Engineer: The target is a DNA ligase D 3'-phosphoesterase domain-containing protein, and the binder is a nanobody.

Target sequence: MARARFVVHEHAARRAGLHYDLRIEMDGVLKDWAFRKPPPIEPGVKRYGVQQEDHDLSWLDFEGEIKEGYGAGTMKIWDKGEYELLEMDKEKMVLRLYGSKLRGRYILLRFKDGWLFFKTGV

Starting nanobody: QVQLVESGGGLVQAGGSLRLSCAASGFTFSDYSMAWYRQAPGKEREWVAAISSKGDITRYADSVKGRFTISRDNAKNTVYLQMNSLKPEDTAVYYCNVLARSGSRGYEEYWGQGTQVTVSA

Predicted starting complex, target first:
Amino acid sequence: MARARFVVHEHAARRAGLHYDLRIEMDGVLKDWAFRKPPPIEPGVKRYGVQQEDHDLSWLDFEGEIKEGYGAGTMKIWDKGEYELLEMDKEKMVLRLYGSKLRGRYILLRFKDGWLFFKTGV
Amino acid sequence: QVQLVESGGGLVQAGGSLRLSCAASGFTFSDYSMAWYRQAPGKEREWVAAISSKGDITRYADSVKGRFTISRDNAKNTVYLQMNSLKPEDTAVYYCNVLARSGSRGYEEYWGQGTQVTVSA
């Protein structure tokens, strides 16, 4: 499978507060999950977050101020890189990430009304 | 209790073929995707191939595309790896893997004990 791109944005939103948006390129769009804390760089920590609406690919390189609307605030790139999709079904994805901070095998796993995101030790 | 048991490894000359099997028990096999990984001496374990729960979607590492075929038989609770055109670089212990529910527990990751594949020049 060819590698695709990912970005993690740190979003200091005026209304929603600080959160981290994991965005992965898939099927011509960015699939998007919001977490209240930074994604884990080591095994043993699982982040709970919610999937959001798909985003346009132009967001892959976006940094700056969002002046108007519900998401107004500042957004900067916390990590970016490529990933490989190793395994996928409707409740889970297994990814190999090649970021500056996020490197190695990660699982994105359906849990309750949201998703868990975590690094594995393999 | 979940159990994954690999078999079918051995010694083969370069260009040869082997078929690995992984017999699964202790969970509802047909509900979960399955994967093969391998680990060569002194290297990290690497993903090789994966197959969806129904068997209709397969994925392969670039290093094995066109040479290896993953398949499954849900009636026999078994996943297979057909390895053709083997190279010395394919020498490794091959592991079967599942991320699955067992009983009332949440998702857990399970590994077999592995089967050795040795490809001589």

How does the starting design sit?

Analyst: The structures and binding changes all come from computational prediction, with nothing measured at the bench. Numbering is sequential along each chain, not by an antibody scheme.

The nanobody lies mostly against the target's strands. In CDR1, Ser33 hydrogen-bonds to target Glu87 and Lys92. In CDR2, Ala50 rests on target Glu87 and Arg59 on Leu85. In CDR3, Leu99 meets target Lys92 and Ile107, Tyr107 reaches target Glu91 and Leu109, and Glu109 forms a salt bridge with target Arg105.

The framework takes part too: Tyr37 hydrogen-bonds to target Arg105, Trp47 touches target Leu86, and Arg45 and Trp111 lie against target Val122. Binder Asp62 sits near the like charge of target Glu84.

Engineer: What does Leu99Ile do?

Analyst: This CDR3 leucine lies against target Lys92 and Ile107, with a backbone hydrogen bond to Lys92. Isoleucine is predicted to bind better, so this design becomes the parent sequence. The local contacts persist, while binder Trp47 and Asp62 gain contact with target Met1. Beta branching may steady the backbone, though the unchanged local contacts do not explain the gain.

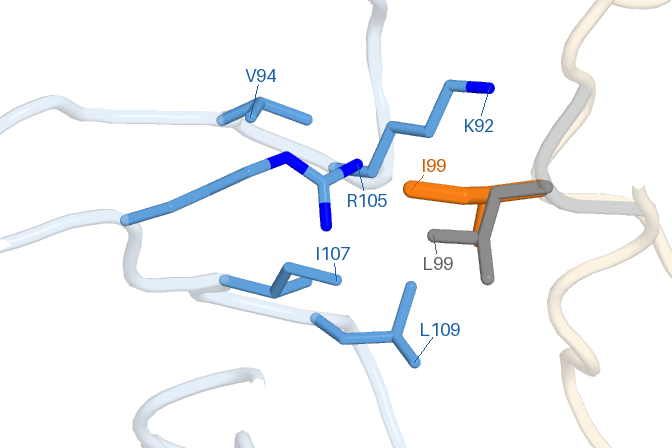
Leu99Ile, with the old side chain gray, the new one orange, and target Lys92, Val94, Arg105, Ile107 and Leu109 blue. Only one of the repeated predictions is pictured each time, with dashes for its possible hydrogen bonds; some don't hold up in repeat predictions, and the text doesn't count them.

Engineer: And Ser33Gly, in CDR1?

Analyst: The serine touches target Glu87 and hydrogen-bonds to both it and Lys92. The design underperforms the parent sequence in silico, so serine stays. Glycine makes backbone hydrogen bonds to target Asp89 and Lys92, binder Ser53 bonds to Asp89, and binder Ala35 meets Glu87. However, Ile99 loses its backbone bond to target Lys92, and Tyr107 no longer rests against target Glu91. The new contacts apparently cannot repay these losses and the missing hydroxyl.

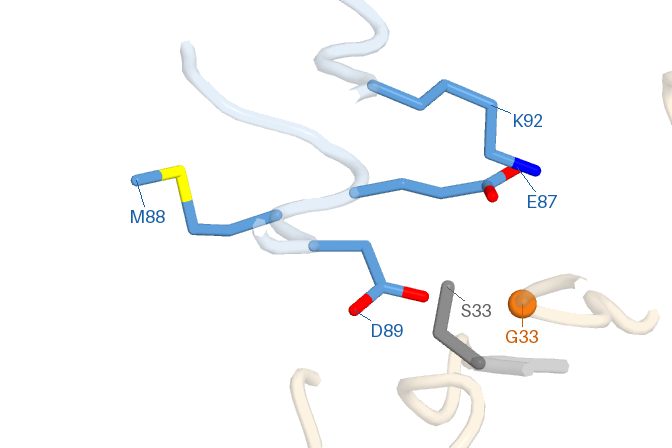
Ser33Gly beside target Glu87, Met88, Asp89 and Lys92.

Engineer: How about Glu109Asn?

Analyst: This CDR3 glutamate pairs with target Arg105. The substitution is predicted to weaken binding sharply and is dropped. The model cannot place the nanobody reliably, so there are no new contacts to read. A shorter, neutral side chain cannot form the salt bridge, which is the likely cost.

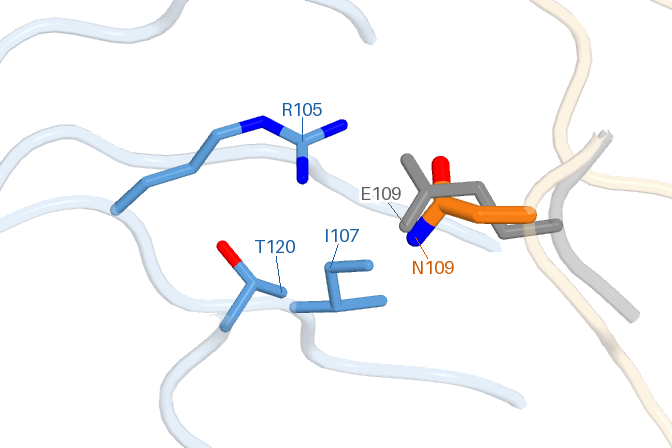
Glu109Asn laid onto the parent's pose, near target Arg105, Ile107 and Thr120.

Engineer: What happens with Met34Ala?

Analyst: Met34, in CDR1, only grazes target Glu87. With alanine the design is far less likely to bind, by the model, and methionine is retained. No dependable complex emerges, and so faint a contact does not explain that. This position usually faces the nanobody's core, so shrinking it may undermine the loop carrying Ser33.

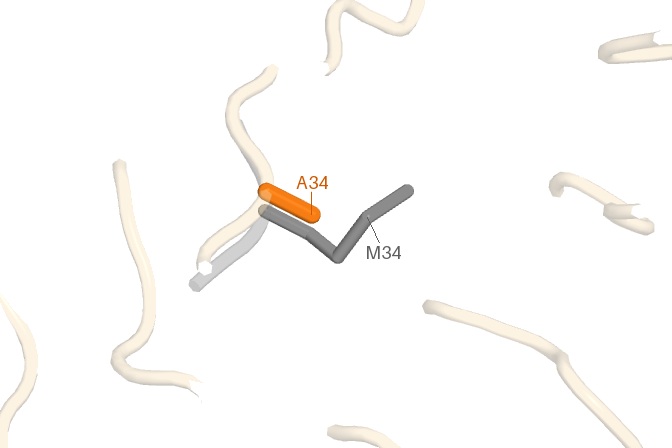
Met34Ala, with no target residue close enough to be drawn.

Engineer: What about Ala50Ile, in CDR2?

Analyst: The alanine's methyl group sits against target Glu87. Isoleucine is predicted to be very damaging and is not kept. The binding geometry becomes uncertain; plausibly, a bulky hydrocarbon crowds the glutamate that binder Ser33 also engages.

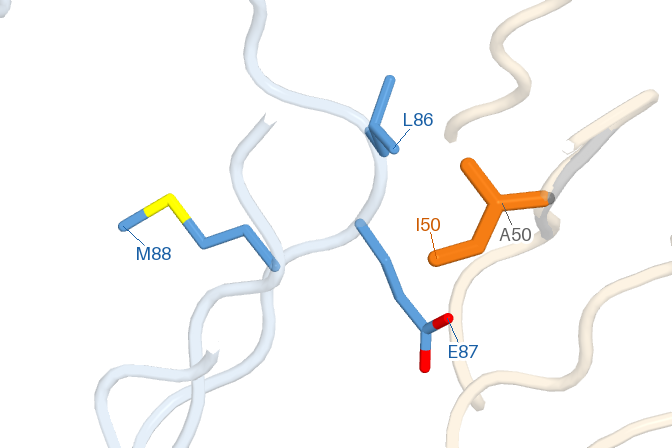
Ala50Ile overlaid on the parent's pose, with target Leu86, Glu87 and Met88.

Engineer: How does Tyr107Lys fare?

Analyst: This CDR3 tyrosine hydrogen-bonds to target Glu91 and lies against both it and Leu109. Lysine underperforms by a wide margin in silico, leaving the parent sequence as it is. The model finds no convincing arrangement. Although lysine could in principle pair with the glutamate, its thin, flexible chain probably cannot replace the ring's broad surface.

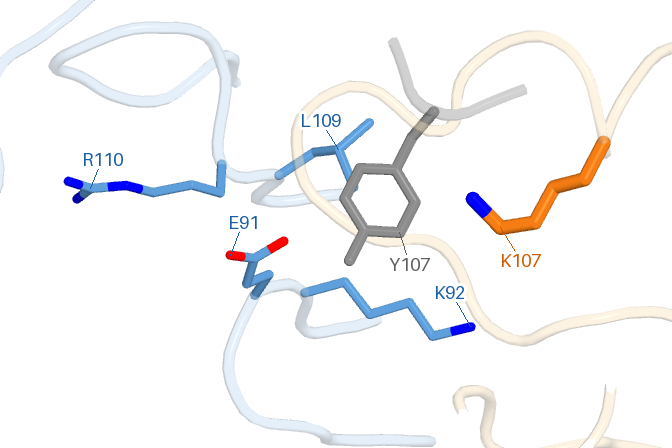
Tyr107Lys placed on the parent's pose, beside target Glu91, Lys92, Leu109 and Arg110.

Engineer: And Arg59Val?

Analyst: Arg59, in CDR2, leans on target Leu85. The valine design is predicted to bind much worse, so arginine remains. Its placement is too uncertain to show contacts. Arginine's long stem can cover a hydrophobic neighbour, and valine may be too short to reach.

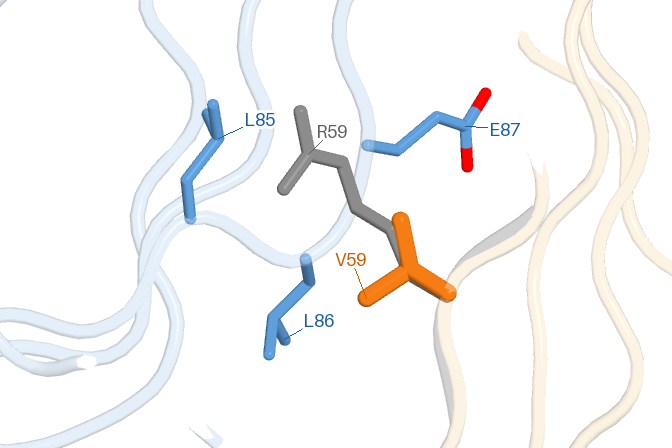
Arg59Val laid onto the parent's pose, with target Leu85, Leu86 and Glu87.

Engineer: What does Glu109Ser give?

Analyst: It replaces the CDR3 partner of target Arg105 with a small hydroxyl side chain. That is predicted to weaken binding greatly, and glutamate stays. The complex is again poorly defined. Serine and asparagine can both hydrogen-bond, so this position seems to need more than polarity: negative charge, reach or both.

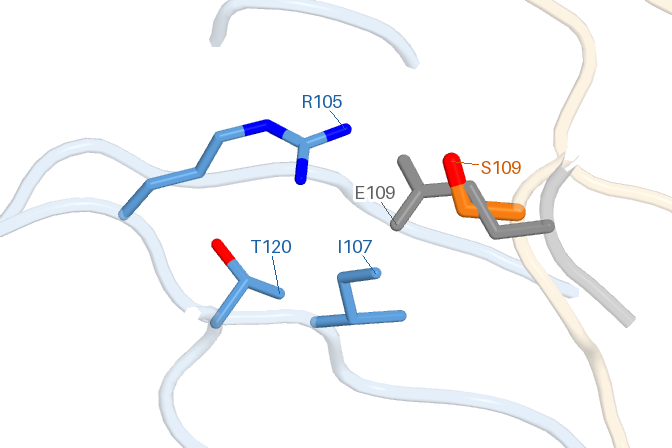
Glu109Ser overlaid on the parent's pose, near target Arg105, Ile107 and Thr120.

Engineer: How about Arg101Lys?

Analyst: In the parent sequence, this CDR3 arginine forms a salt bridge with target Glu91. Lysine is predicted to be advantageous and is carried forward with Leu99Ile. It makes the same salt bridge, so the contacts alone do not account for the improvement. Its smaller charged tip may fit more easily.

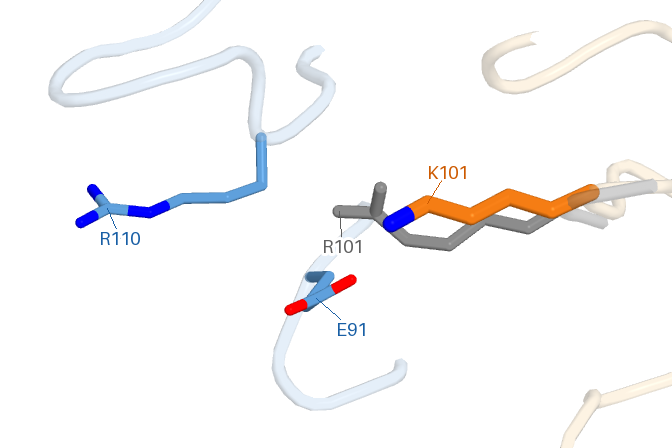
Arg101Lys beside target Glu91 and Arg110.

Engineer: What happens with Ile99Pro?

Analyst: Ile99 touches target Lys92 and Ile107 and bonds to Lys92 through its backbone. By the model, the proline design is far less likely to bind, and it is set aside. No trustworthy pose results. Proline lacks an amide hydrogen and restricts the backbone, so it probably distorts this stretch of CDR3.

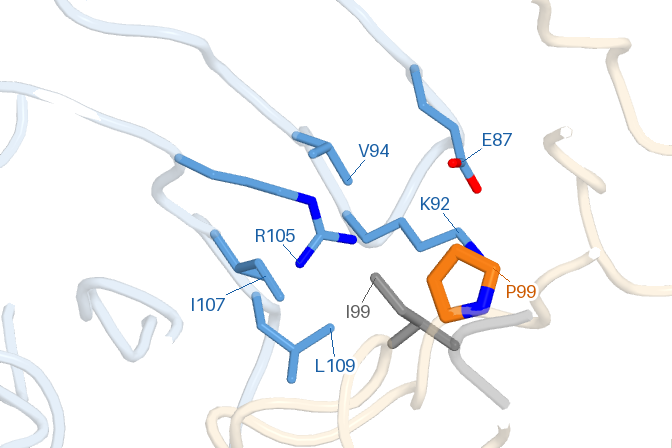
Ile99Pro placed on the parent's pose, among target residues including Lys92, Val94, Ile107 and Leu109.

Engineer: And Ile99Met?

Analyst: This swaps the branched side chain against target Lys92 and Ile107 for a longer, unbranched one. It underperforms heavily in silico, so isoleucine is kept. The model cannot settle on an interface. Since leucine, isoleucine and methionine are all hydrophobic, shape is the likelier distinction, with a compact branched group suiting this spot.

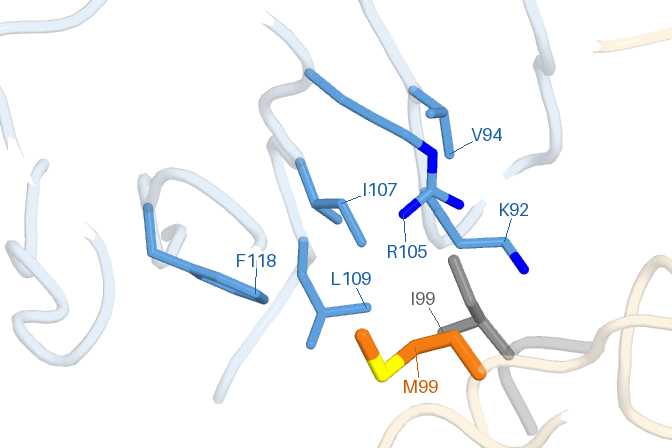
Ile99Met with target Lys92, Val94, Arg105, Ile107, Leu109 and Phe118.

Engineer: What about Tyr107Arg?

Analyst: The CDR3 tyrosine still lies on target Glu91 and Leu109, hydrogen-bonding to the former. Arginine is predicted to be highly damaging and is not adopted. Its contacts cannot be assigned with confidence. Together with the lysine result, this suggests that positive charge is no substitute for an aromatic ring here, perhaps partly because target Lys92 and Arg110 are nearby.

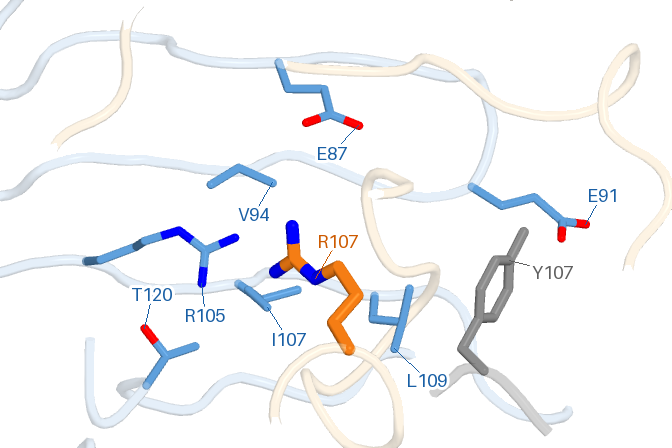
Tyr107Arg laid onto the parent's pose, with target residues including Glu91, Ile107 and Leu109.

Engineer: How does Tyr107Trp fare?

Analyst: It exchanges that same ring, on target Glu91 and Leu109, for a larger one with no hydroxyl. The substitution is predicted to strengthen binding and joins the parent sequence. Tryptophan gives up the hydrogen bond to target Glu91, but spreads across Glu91, Lys92 and Leu109 and hydrogen-bonds to the backbone of target Arg110. Binder Ser33 also gains a backbone bond to target Lys92. The indole likely helps by covering more surface while still offering a hydrogen-bond donor.

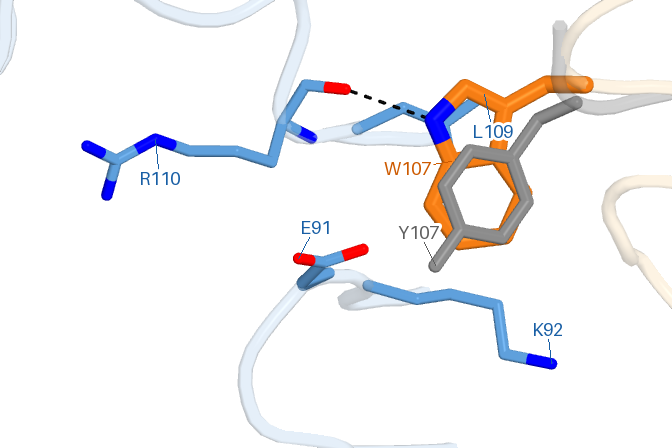
Tyr107Trp beside target Glu91, Lys92, Leu109 and Arg110.

Engineer: And Ser53Val, in CDR2?

Analyst: In the current parent sequence, Ser53 hydrogen-bonds to target Asp89 through both side chain and backbone. Valine is predicted to be tolerated, with essentially no change, and serine stays. The valine only brushes Asp89, which suggests that those bonds add little net benefit, perhaps because water can replace them.

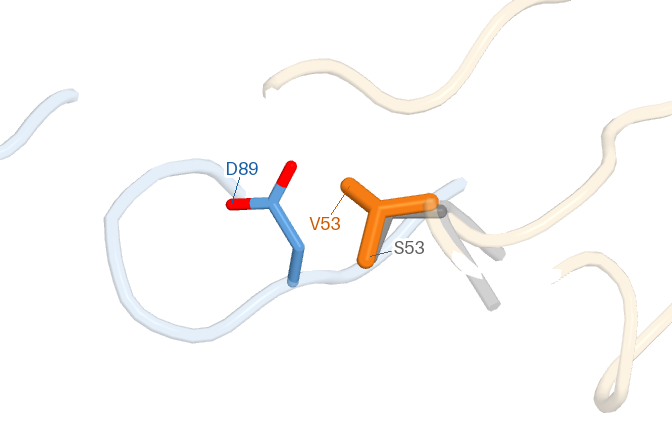
Ser53Val next to target Asp89.

Engineer: What does Asn97Lys do?

Analyst: Asn97, at the base of CDR3, makes only glancing contact with target Glu87 and Arg105. The lysine design is predicted to bind far worse and is discarded. Without a reliable structure the cause is open, but a longer, positive side chain could crowd the interface or repel target Arg105.

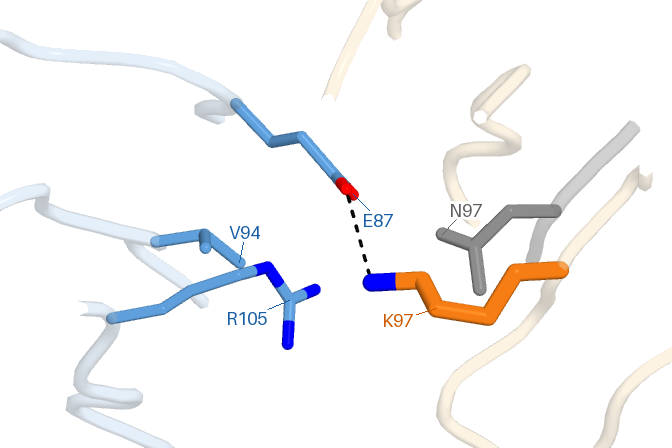
Asn97Lys near target Glu87, Val94 and Arg105.

Engineer: Which design is best overall?

Analyst: Leu99Ile + Arg101Lys + Tyr107Trp, which far outperforms the starting design in silico and has a confidently predicted interface.

Its sequence is: QVQLVESGGGLVQAGGSLRLSCAASGFTFSDYSMAWYRQAPGKEREWVAAISSKGDITRYADSVKGRFTISRDNAKNTVYLQMNSLKPEDTAVYYCNVIAKSGSRGWEEYWGQGTQVTVSA

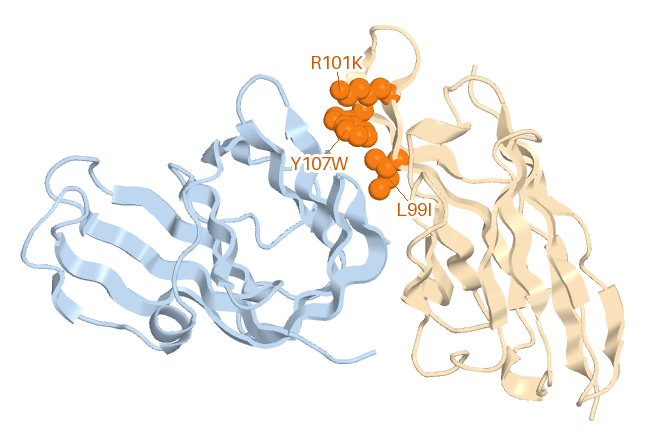
The whole final complex, with the target pale blue, the binder pale orange, and the side chains from Leu99Ile + Arg101Lys + Tyr107Trp as orange spheres.

Engineer: So what does this target want from a binder?

Analyst: The predictions favor a CDR3 that combines closely fitted hydrophobic groups with matched charges. That means isoleucine at binder position 99 against target Lys92, Ile107 and Leu109, and a large aromatic at 107, with tryptophan preferred to tyrosine. Lysine at 101 pairs with target Glu91, and glutamate at 109 with target Arg105.

Elsewhere on the binder, they favor the Ser33 hydroxyl among target Glu87, Asp89 and Lys92, a small residue at 50, the long Arg59 against target Leu85, and methionine at 34. Position 53 accepts serine or valine. Framework Tyr37, Arg45, Trp47, Asp62 and Trp111 complete the modelled interface, though no substitution tests them.

The changes the predictions disfavor are neutral replacements for Glu109, basic residues at 107, proline or methionine at 99, and lysine at 97, along with added bulk at 50 and shortened side chains at 33, 34 or 59.